# Fitting an antibody to an acidic patch of glutaredoxin

How does a protein grip a surface crowded with carboxylates? These groups are well solvated, so a binder that covers them must replace the water with hydrogen bonds or opposite charges. The site here, on a glutaredoxin family protein from the Bacillus cereus group, consists mostly of loops and mixes its acids with an arginine and a few hydrophobic side chains. The binder is an antibody Fv.

Target sequence: MKTVIVYTKNNCPECEKVKFNLQWLPPEVKESHTFEYRNIDENKTHAEDLDDMGYSSVPVTFIEGEEEERVVGFQMGELQDLFGI

Starting Fv: VH: QVQLVQSGAEVKKPGASVKVSCKAFGYTFTGDSIHWVRQAPGQGLEWVGWINPDGGRTRYAQKFQGRVTMTRDTSISTAYMELSRLRSDDTAVYYCARTEYRSRTPFESWGQGTMVTVSS VL: DIQMTQSPSSVSASVGDRVTIACQASQYIDLSFNWYQQRPGKAPQLLIYKTSTLESGVPSRFSGSGSGTDFTLTINSLQPEDFATYYCQQRYFKTATFGGGTKLEIK

A model of the two together, with the target as the first chain:
């Protein structure tokens, strides 16, 4: 079971596009992953963690332990690549 | 203390392959990515690619796609870079470098480098 | 793909001088930007990460600034050990692109 991390914020259309696309992943992918949404407006620690990565904007999506393959913004092809589809 | 120790210098003929090793000390090998960077004599740094030791996932710079293979052996905390179909412009010092997980963008620790010379 | 352009390619300076090195990204990279120092015959060493954060043990005479596409390394009051080659690097994308380097030489 792998954890997918998605950094988000309030009032973020690009974040909603990512959330929507993750909801429509193939069932076998969804069943093998846990999804964790980290809202930087709701938790300062999330904002600090994102800043430490050198990003000031959201969304940022990655599988925990595979941060090199992070997807910045809404990039449908890159999100699919993250899951091997 | 974090340390990356690379294999020794190699001399190869055009068309051959070379495999460089990078043994990690002082941290949990599967926790951090290993990058490979080369530097031709008198030239700048050129990123070759990376490997995630935990799952073995890789990404290569486009220039090396099809000629480079990165692997690892987690039982001995060692990463490998193999470059095939060598040509003279592959002559360079090859470095491995570690990206610390929490700061995951910078290359914090570097190996000492491995000189690979390709000549006929 | 993204290009990182350093300028100047070399600079001559004296001990005590202030030197500024520039690096420009061909695309937006936020603050995901690093500086490395390479002394002759040695592996590169991390100098500054996340644009302006000094790596542990790096003297305060080094500073970094910028955001987005335009970045600067400043060395105040140069010391003999600062004569080296400096490389910028982006880490915003999945690749790791280095600049062409700036060689800092003693005048």
């Amino acid at each position: 079971m792998k954890t997918v991390i998605v950094y988000t914020k309030n009032n973020c259309p690009e974040c909603e596009k990512v959330k929507f696309n993750l909801q429509w992943l193939p069932p076998e992918v969804k069943e093998s992953h846990t999804f964790e949404y980290r809202n930087i407006d709701e938790n300062k620690t999330h904002a600090e963690d994102l800043d430490d990565m050198g990003y000031s904007s959201v969304p940022v999506t990655f599988i925990e332990g595979e941060e090199e393959e992070r997807v910045v913004g809404f990039q449908m092809g890159e999100l699919q690549d993250l899951f091997g589809i | 203390q974090v340390q990356l120790v690379q294999s020794g210098a190699e001399v190869k003929k055009p068309g051959a392959s070379v495999k460089v090793s990078c043994k990690a000390f002082g941290y949990t090998f599967t926790g951090d990515s290993i990058h490979w960077v080369r530097q031709a004599p008198g030239q700048g740094l050129e990123w070759v690619g990376w490997i995630n030791p935990d799952g073995g996932r890789t990404r290569y710079a486009q220039k090396f796609q099809g000629r480079v293979t990165m692997t690892r052996d987690t039982s001995i905390s060692t990463a490998y870079m193999e470059l095939s179909r060598l040509r003279s412009d592959d002559t360079a010092v090859y470095y491995c470098a570690r990206t610390e997980y929490r700061s995951r963008t910078p290359f914090e620790s570097w190996g000492q480098g491995t000189m690979v010379t390709v000549s006929s | 793909d993204i290009q990182m352009t350093q300028s100047p390619s070399s600079v001559s300076a004296s001990v005590g001088d202030r030197v500024t090195i520039a690096c420009q990204a061909s695309q937006y990279i936020d603050l995901s930007f690093n500086w490395y120092q390479q002394r002759p015959g040695k592996a590169p060493q991390l100098l500054i990460y996340k644009t302006s954060t000094l790596e542990s043990g790096v003297p305060s005479r080094f500073s970094g600034s910028g955001s987005g596409t335009d970045f600067t390394l400043t060395i105040n009051s140069l010391q003999p050990e600062d004569f080296a080659t400096y490389y910028c690097q982006q880490r915003y994308f999945k690749t790791a692109t280095f600049g062409g380097g700036t060689k800092l030489e003693i005048k």

All structures here are modeled, and the effects on binding are estimates that no experiment has tested. Numbering runs sequentially along each chain and follows no antibody scheme. Each mutant is compared with its parent, the best design up to that point.

## Heavy R57L

What happens when leucine replaces this CDR-H2 arginine?

Computed binding goes down sharply. Heavy R57 forms a salt bridge with target E66, which leucine cannot do. The mutant has no reliable modeled pose, so blaming the lost charge is an inference.

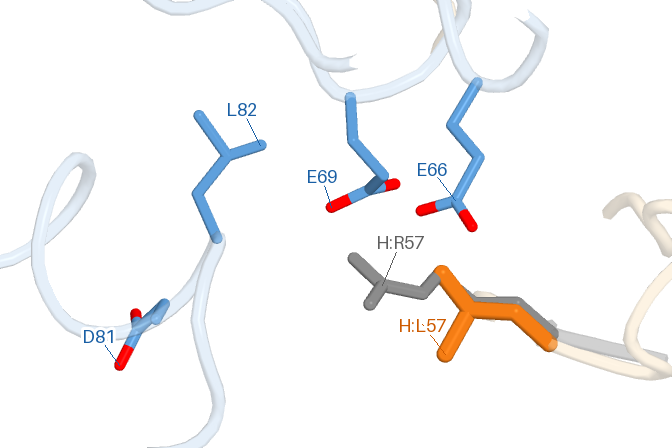
Heavy R57L is laid onto the parent's pose near target E66 and E69, with the old side chain gray, the new one orange and target residues blue. Only one of the repeated predictions is pictured each time, with dashes for its possible hydrogen bonds; a bond that most other predictions lack is treated as absent in the text.

## Light R91F

Can phenylalanine stand in for arginine in CDR-L3?

The calculation strongly disfavors it. Light R91 sits near the like charge of target R70, but it also hydrogen-bonds to that residue through its own backbone and pairs with target E68. A neutral ring would remove the attraction along with any repulsion, though the mutant's placement is too uncertain to show the result.

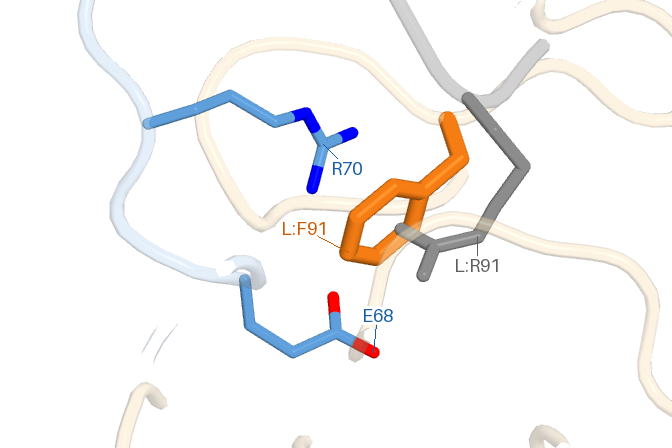
Light R91F is overlaid on the parent's pose beside target E68 and R70.

## Heavy Y101K

How does lysine compare with tyrosine in CDR-H3?

It is favored by the calculation, and this mutant becomes the parent. Heavy Y101 rests against target G65, whereas the lysine has no consistent partner. Direct contacts do not explain the gain, although added positive charge may suit the acidic surroundings.

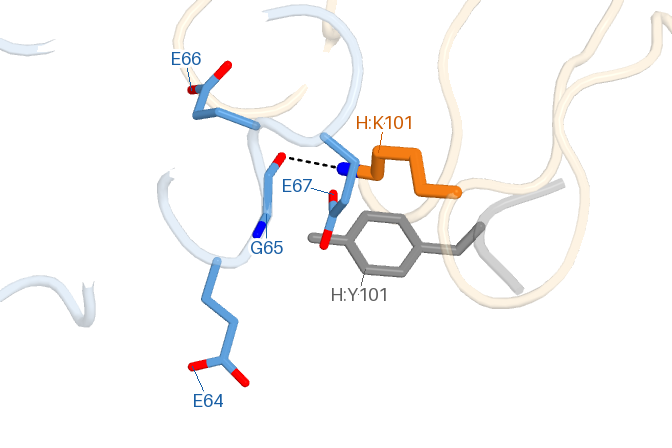
Heavy Y101K is shown with target E64, G65, E66 and E67.

## Heavy S33M

What does methionine do in place of this CDR-H1 serine?

It sends computed binding far down. In the parent, heavy S33 lies against target E68 and hydrogen-bonds to it. Methionine keeps the contact without the bond, probably crowding the carboxylate with a group that cannot satisfy it.

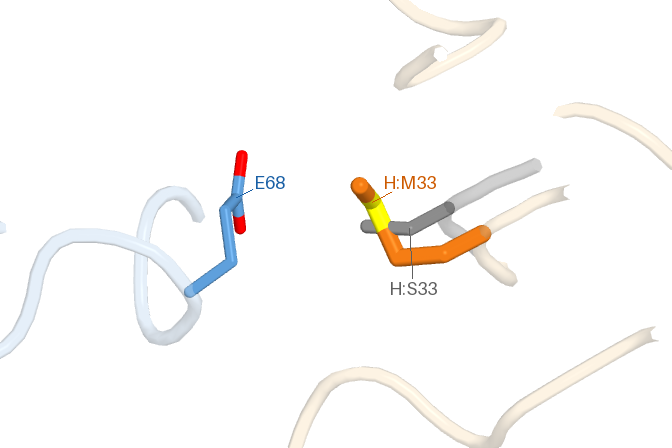
Heavy S33M appears next to target E68.

## Heavy S33T + light S32N + light K94S

What follows when CDR-H1, CDR-L1 and CDR-L3 change together?

Computed binding goes down. Heavy T33 touches target E68 without the serine's hydrogen bond. Light N32 still bonds to the backbone of target G54, but the backbone-to-backbone pairing there is lost, as is the bond to target M53. Light S94 gives up the lysine's salt bridges to target E69 and E78, while heavy R59 switches from the former acid to the latter. No single mutation can be assigned the loss.

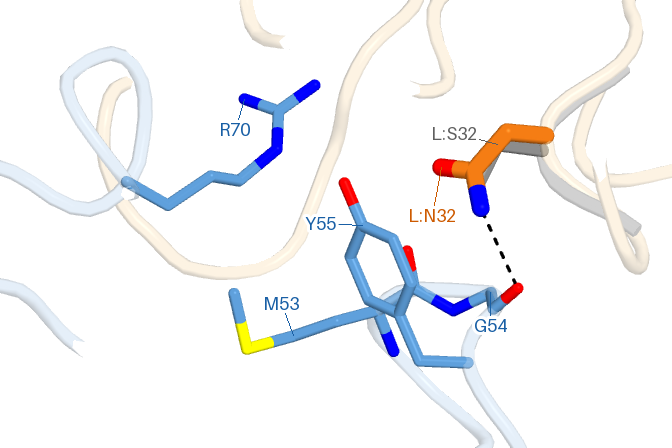
Light S32N is shown among target M53, G54, Y55 and R70.

## Light Y92K

How does a tyrosine-to-lysine swap fare in CDR-L3?

It is heavily disfavored by the calculation. Light Y92 nestles against target Y55 and V72, and its backbone hydrogen-bonds to that target tyrosine. The mutant cannot be placed with confidence, but a flexible, charged chain is plausibly a poor substitute for a ring on this hydrophobic patch.

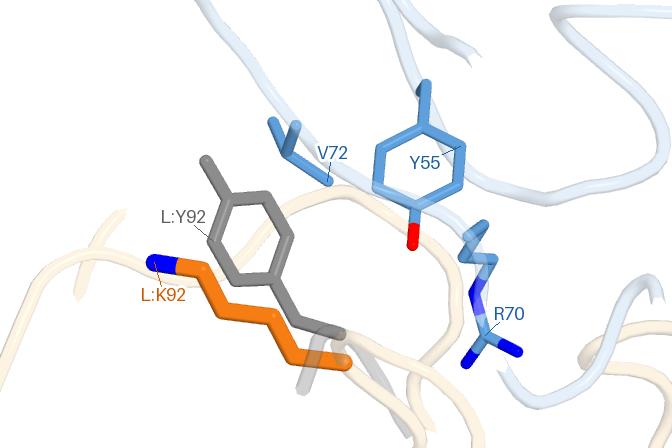
Light Y92K is superimposed on the parent's pose with target Y55, R70 and V72.

## Heavy P106Y

What if tyrosine replaces the proline in CDR-H3?

Computed binding goes up substantially, and the mutation joins heavy Y101K in the parent. The proline has no lasting target contact, and the tyrosine only grazes target D52. Elsewhere, heavy K101 gains a salt bridge to target D52 as light K50 loses its own. Heavy N52 gains a hydrogen bond to target E68, while heavy H35 and light R91 lose their bonds to that acid. The benefit may therefore be indirect, with the loop settling differently once proline's constraint gives way to a large ring.

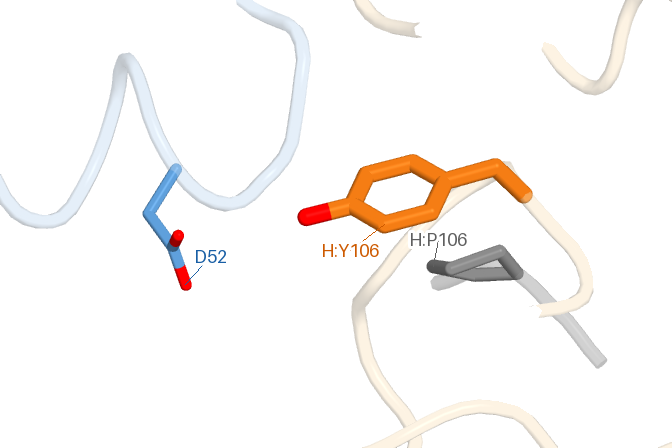
Heavy P106Y is drawn with target D52.

## Light K94P

How does proline perform at this CDR-L3 lysine?

The calculation disfavors it by a wide margin. Light K94 lies along target E69, hydrogen-bonds to the backbone of target R70 and pairs with target E78. Proline merely brushes the target loop, and the backbones of light R91 and F93 also lose their bonds to target R70. Both lost charge and altered loop shape may contribute.

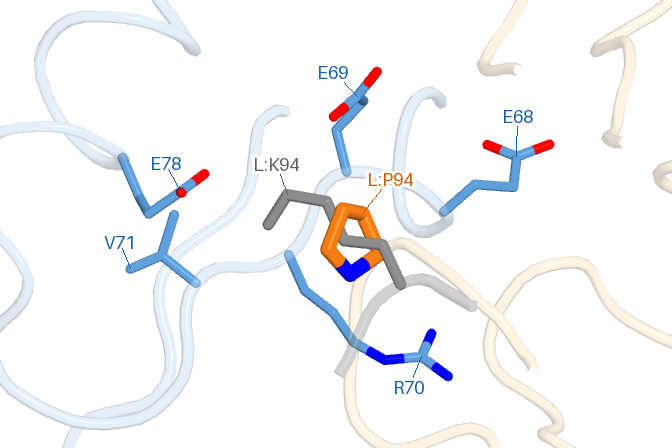
Light K94P is shown with target E68, E69, R70 and E78.

## Light L31N

Does it matter whether this CDR-L1 residue is leucine or asparagine?

Computed binding is essentially unchanged, and the parent keeps leucine. Packing against target G54 disappears, but the backbone-to-backbone hydrogen bond with it survives. This position seems to work mainly through its main chain.

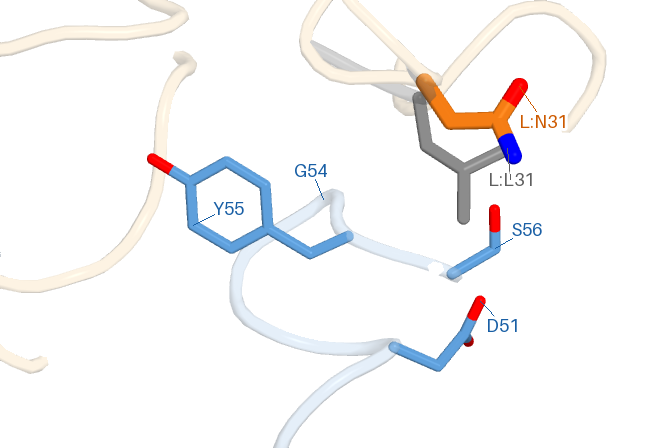
Light L31N appears near target D51, G54, Y55 and S56.

## Light R91E

What does reversing this CDR-L3 charge do?

Computed binding drops steeply. Locally the change looks attractive, since light E91 forms a salt bridge with target R70 where like charges faced each other before. However, heavy K101 and R104 lose their salt bridges to target D52, and heavy N52 loses its bond to target G65, although other contacts appear. One reading is that the new ion pair cannot repay a wider rearrangement and an extra acid on an acidic site.

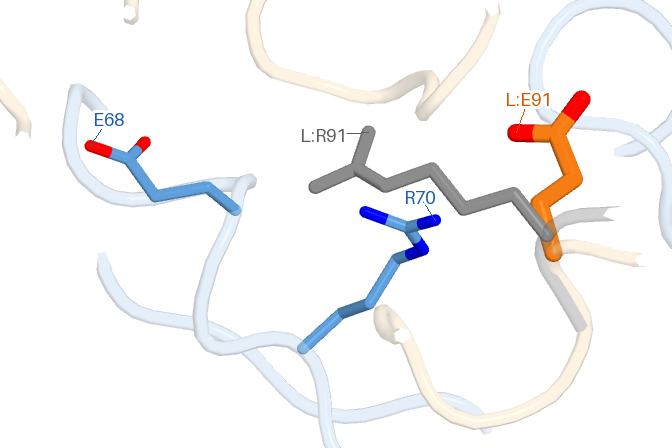
Light R91E is drawn beside target E68 and R70.

## Heavy S103D

What is the effect of aspartate in the middle of CDR-H3?

The mutant is strongly disfavored by the calculation. Heavy S103 fits against target M53 and E67. An aspartate there would probably be repelled by the glutamate, but no dependable pose is available to confirm this.

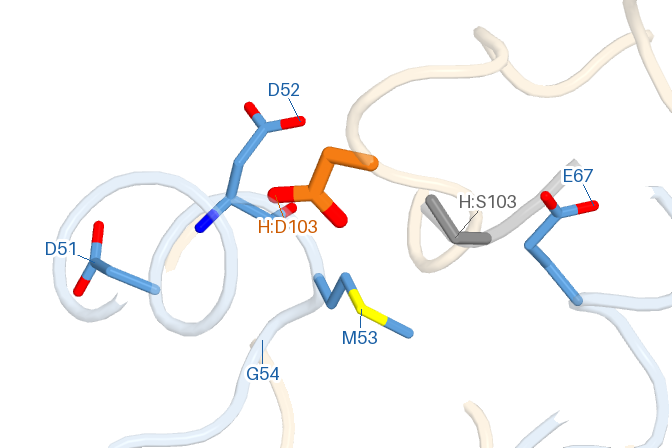
Heavy S103D is laid onto the parent's pose near target D52, M53 and E67.

## Heavy S33T + heavy G55T + light T51V

How do β-branched replacements in CDR-H1, CDR-H2 and CDR-L2 fare together?

Computed binding goes up, and all three pass into the parent. This time heavy T33 keeps both the contact and the hydrogen bond with target E68. Heavy T55 comes just within reach of target G65 and E66, while light position 51 has no stable target contact before or after. Light R91 gains a bond to the backbone of target E68, and light F93 loses its bond to target R70. The credit belongs to the set, since no mutant separates its members.

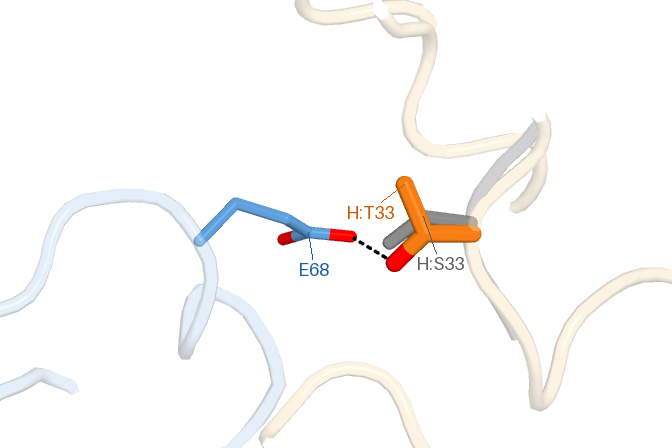
Heavy S33T is shown against target E68.

## Light K94F

Can an aromatic ring take this lysine's place in CDR-L3?

Computed binding falls far below the parent's. Light K94 bonds to the backbone of target E69 and R70 and forms a salt bridge with target E78, whereas phenylalanine only skims the surface. Since phenylalanine lacks proline's backbone restriction, the shared loss points to the lysine side chain itself.

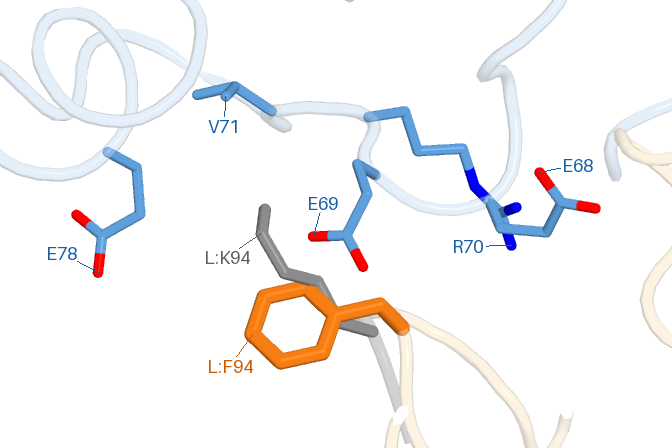
Light K94F appears with target E68, E69, R70 and E78.

## Heavy T33H

What happens with histidine at this CDR-H1 position?

The calculation strongly disfavors the change. Heavy H33 still touches target E68, but the hydrogen bond shifts to target E69. Heavy N52 follows it, abandoning its bonds to target G65 and E68. Heavy W50 also leaves target E68, though heavy H35 gains a bond there. Taken with the methionine result, this suggests that size matters as well as polarity.

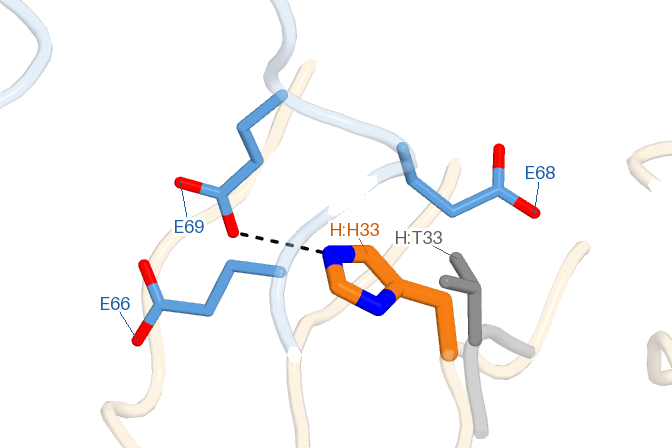
Heavy T33H is shown with target E66, E68 and E69, with the parent laid onto the mutant's pose.

## Heavy R102K + heavy S103E + heavy R104P

What comes of rewriting three consecutive CDR-H3 residues?

The result is a large fall in computed binding. Heavy R102 pairs with target E67 and bonds to the backbone of target G65, while its replacement makes only glancing contact with target D52 and M53. Heavy E103 ends up beside the like charge of target D52, and heavy P104 trades a salt bridge to that acid for packing against target M53 and R70. Any of these could contribute.

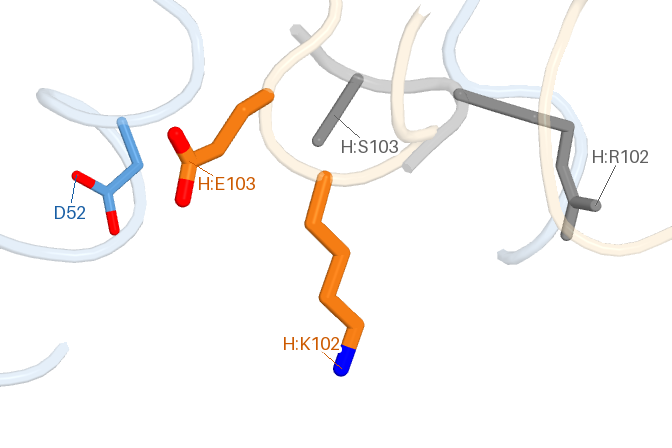
Heavy R102K + heavy S103E are drawn near target D52, with the parent overlaid on the mutant's pose.

## Heavy R102K + heavy S103R + light K94P

What if basic replacements in CDR-H3 accompany a proline in CDR-L3?

This combination is heavily disfavored by the calculation. Heavy R103 preserves the serine's contacts, but heavy K102 lacks the arginine's bonds to target G65 and E67, and heavy K101 loses its salt bridge to target D52. Light P94 again forfeits the lysine's interactions. That mutation is very costly alone in an earlier parent, so the effect of the heavy mutations remains unresolved.

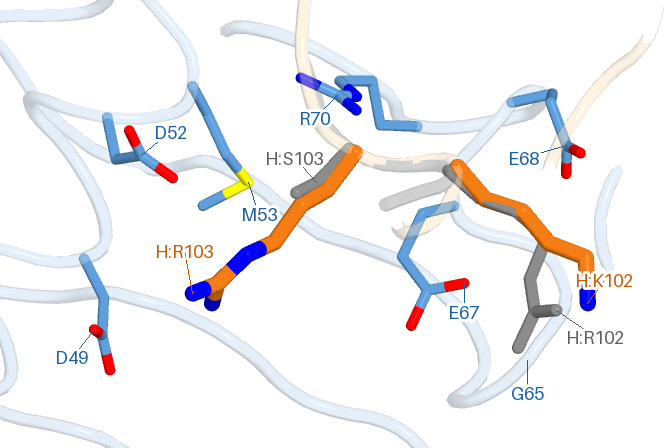
Heavy R102K + heavy S103R are shown with target M53, G65, E67, E68 and R70.

## Which design ranks highest?

The Fv carrying heavy S33T + heavy G55T + heavy Y101K + heavy P106Y + light T51V leads the series, with computed binding far above that of the start.

Its sequence: VH: QVQLVQSGAEVKKPGASVKVSCKAFGYTFTGDTIHWVRQAPGQGLEWVGWINPDTGRTRYAQKFQGRVTMTRDTSISTAYMELSRLRSDDTAVYYCARTEKRSRTYFESWGQGTMVTVSS VL: DIQMTQSPSSVSASVGDRVTIACQASQYIDLSFNWYQQRPGKAPQLLIYKVSTLESGVPSRFSGSGSGTDFTLTINSLQPEDFATYYCQQRYFKTATFGGGTKLEIK

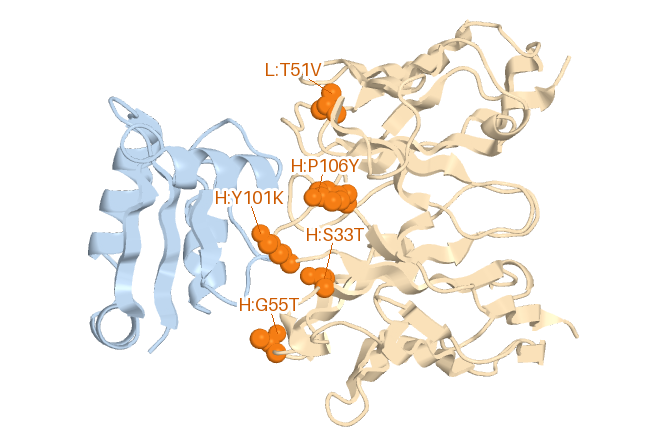
The whole final complex shows the target in pale blue, the binder in pale orange and the side chains that differ from the start as orange spheres.

## What does this target want from a binder?

The predictions favor basic side chains that reach particular acids. Light K94, paired with target E78, is the clearest case. In the final model, heavy K101 and R104 meet target D52, heavy R102 meets target E67, heavy R59 meets target E69 and light K50 meets target D51. Arginine is also preferred to the alternatives tried at heavy 57 and light 91, although neither retains a salt bridge in that model.

Beside target E68, the calculation favors a small hydroxyl-bearing residue at heavy 33, accompanied by heavy W50 and N52. Against target Y55 and V72, it prefers the aromatic light Y92 to lysine. Light 31 and 32 hold target G54 through backbone bonds, and the former tolerates asparagine. Tyrosine is much preferred to proline at heavy 106, apparently for its influence on other contacts.

The predictions argue against acids at light 91 or heavy 103, bulky residues at heavy 33, and nonpolar replacements for heavy R57, light R91 or light K94. They also favor judging the interface as a whole, because a new salt bridge can accompany a large drop in computed binding.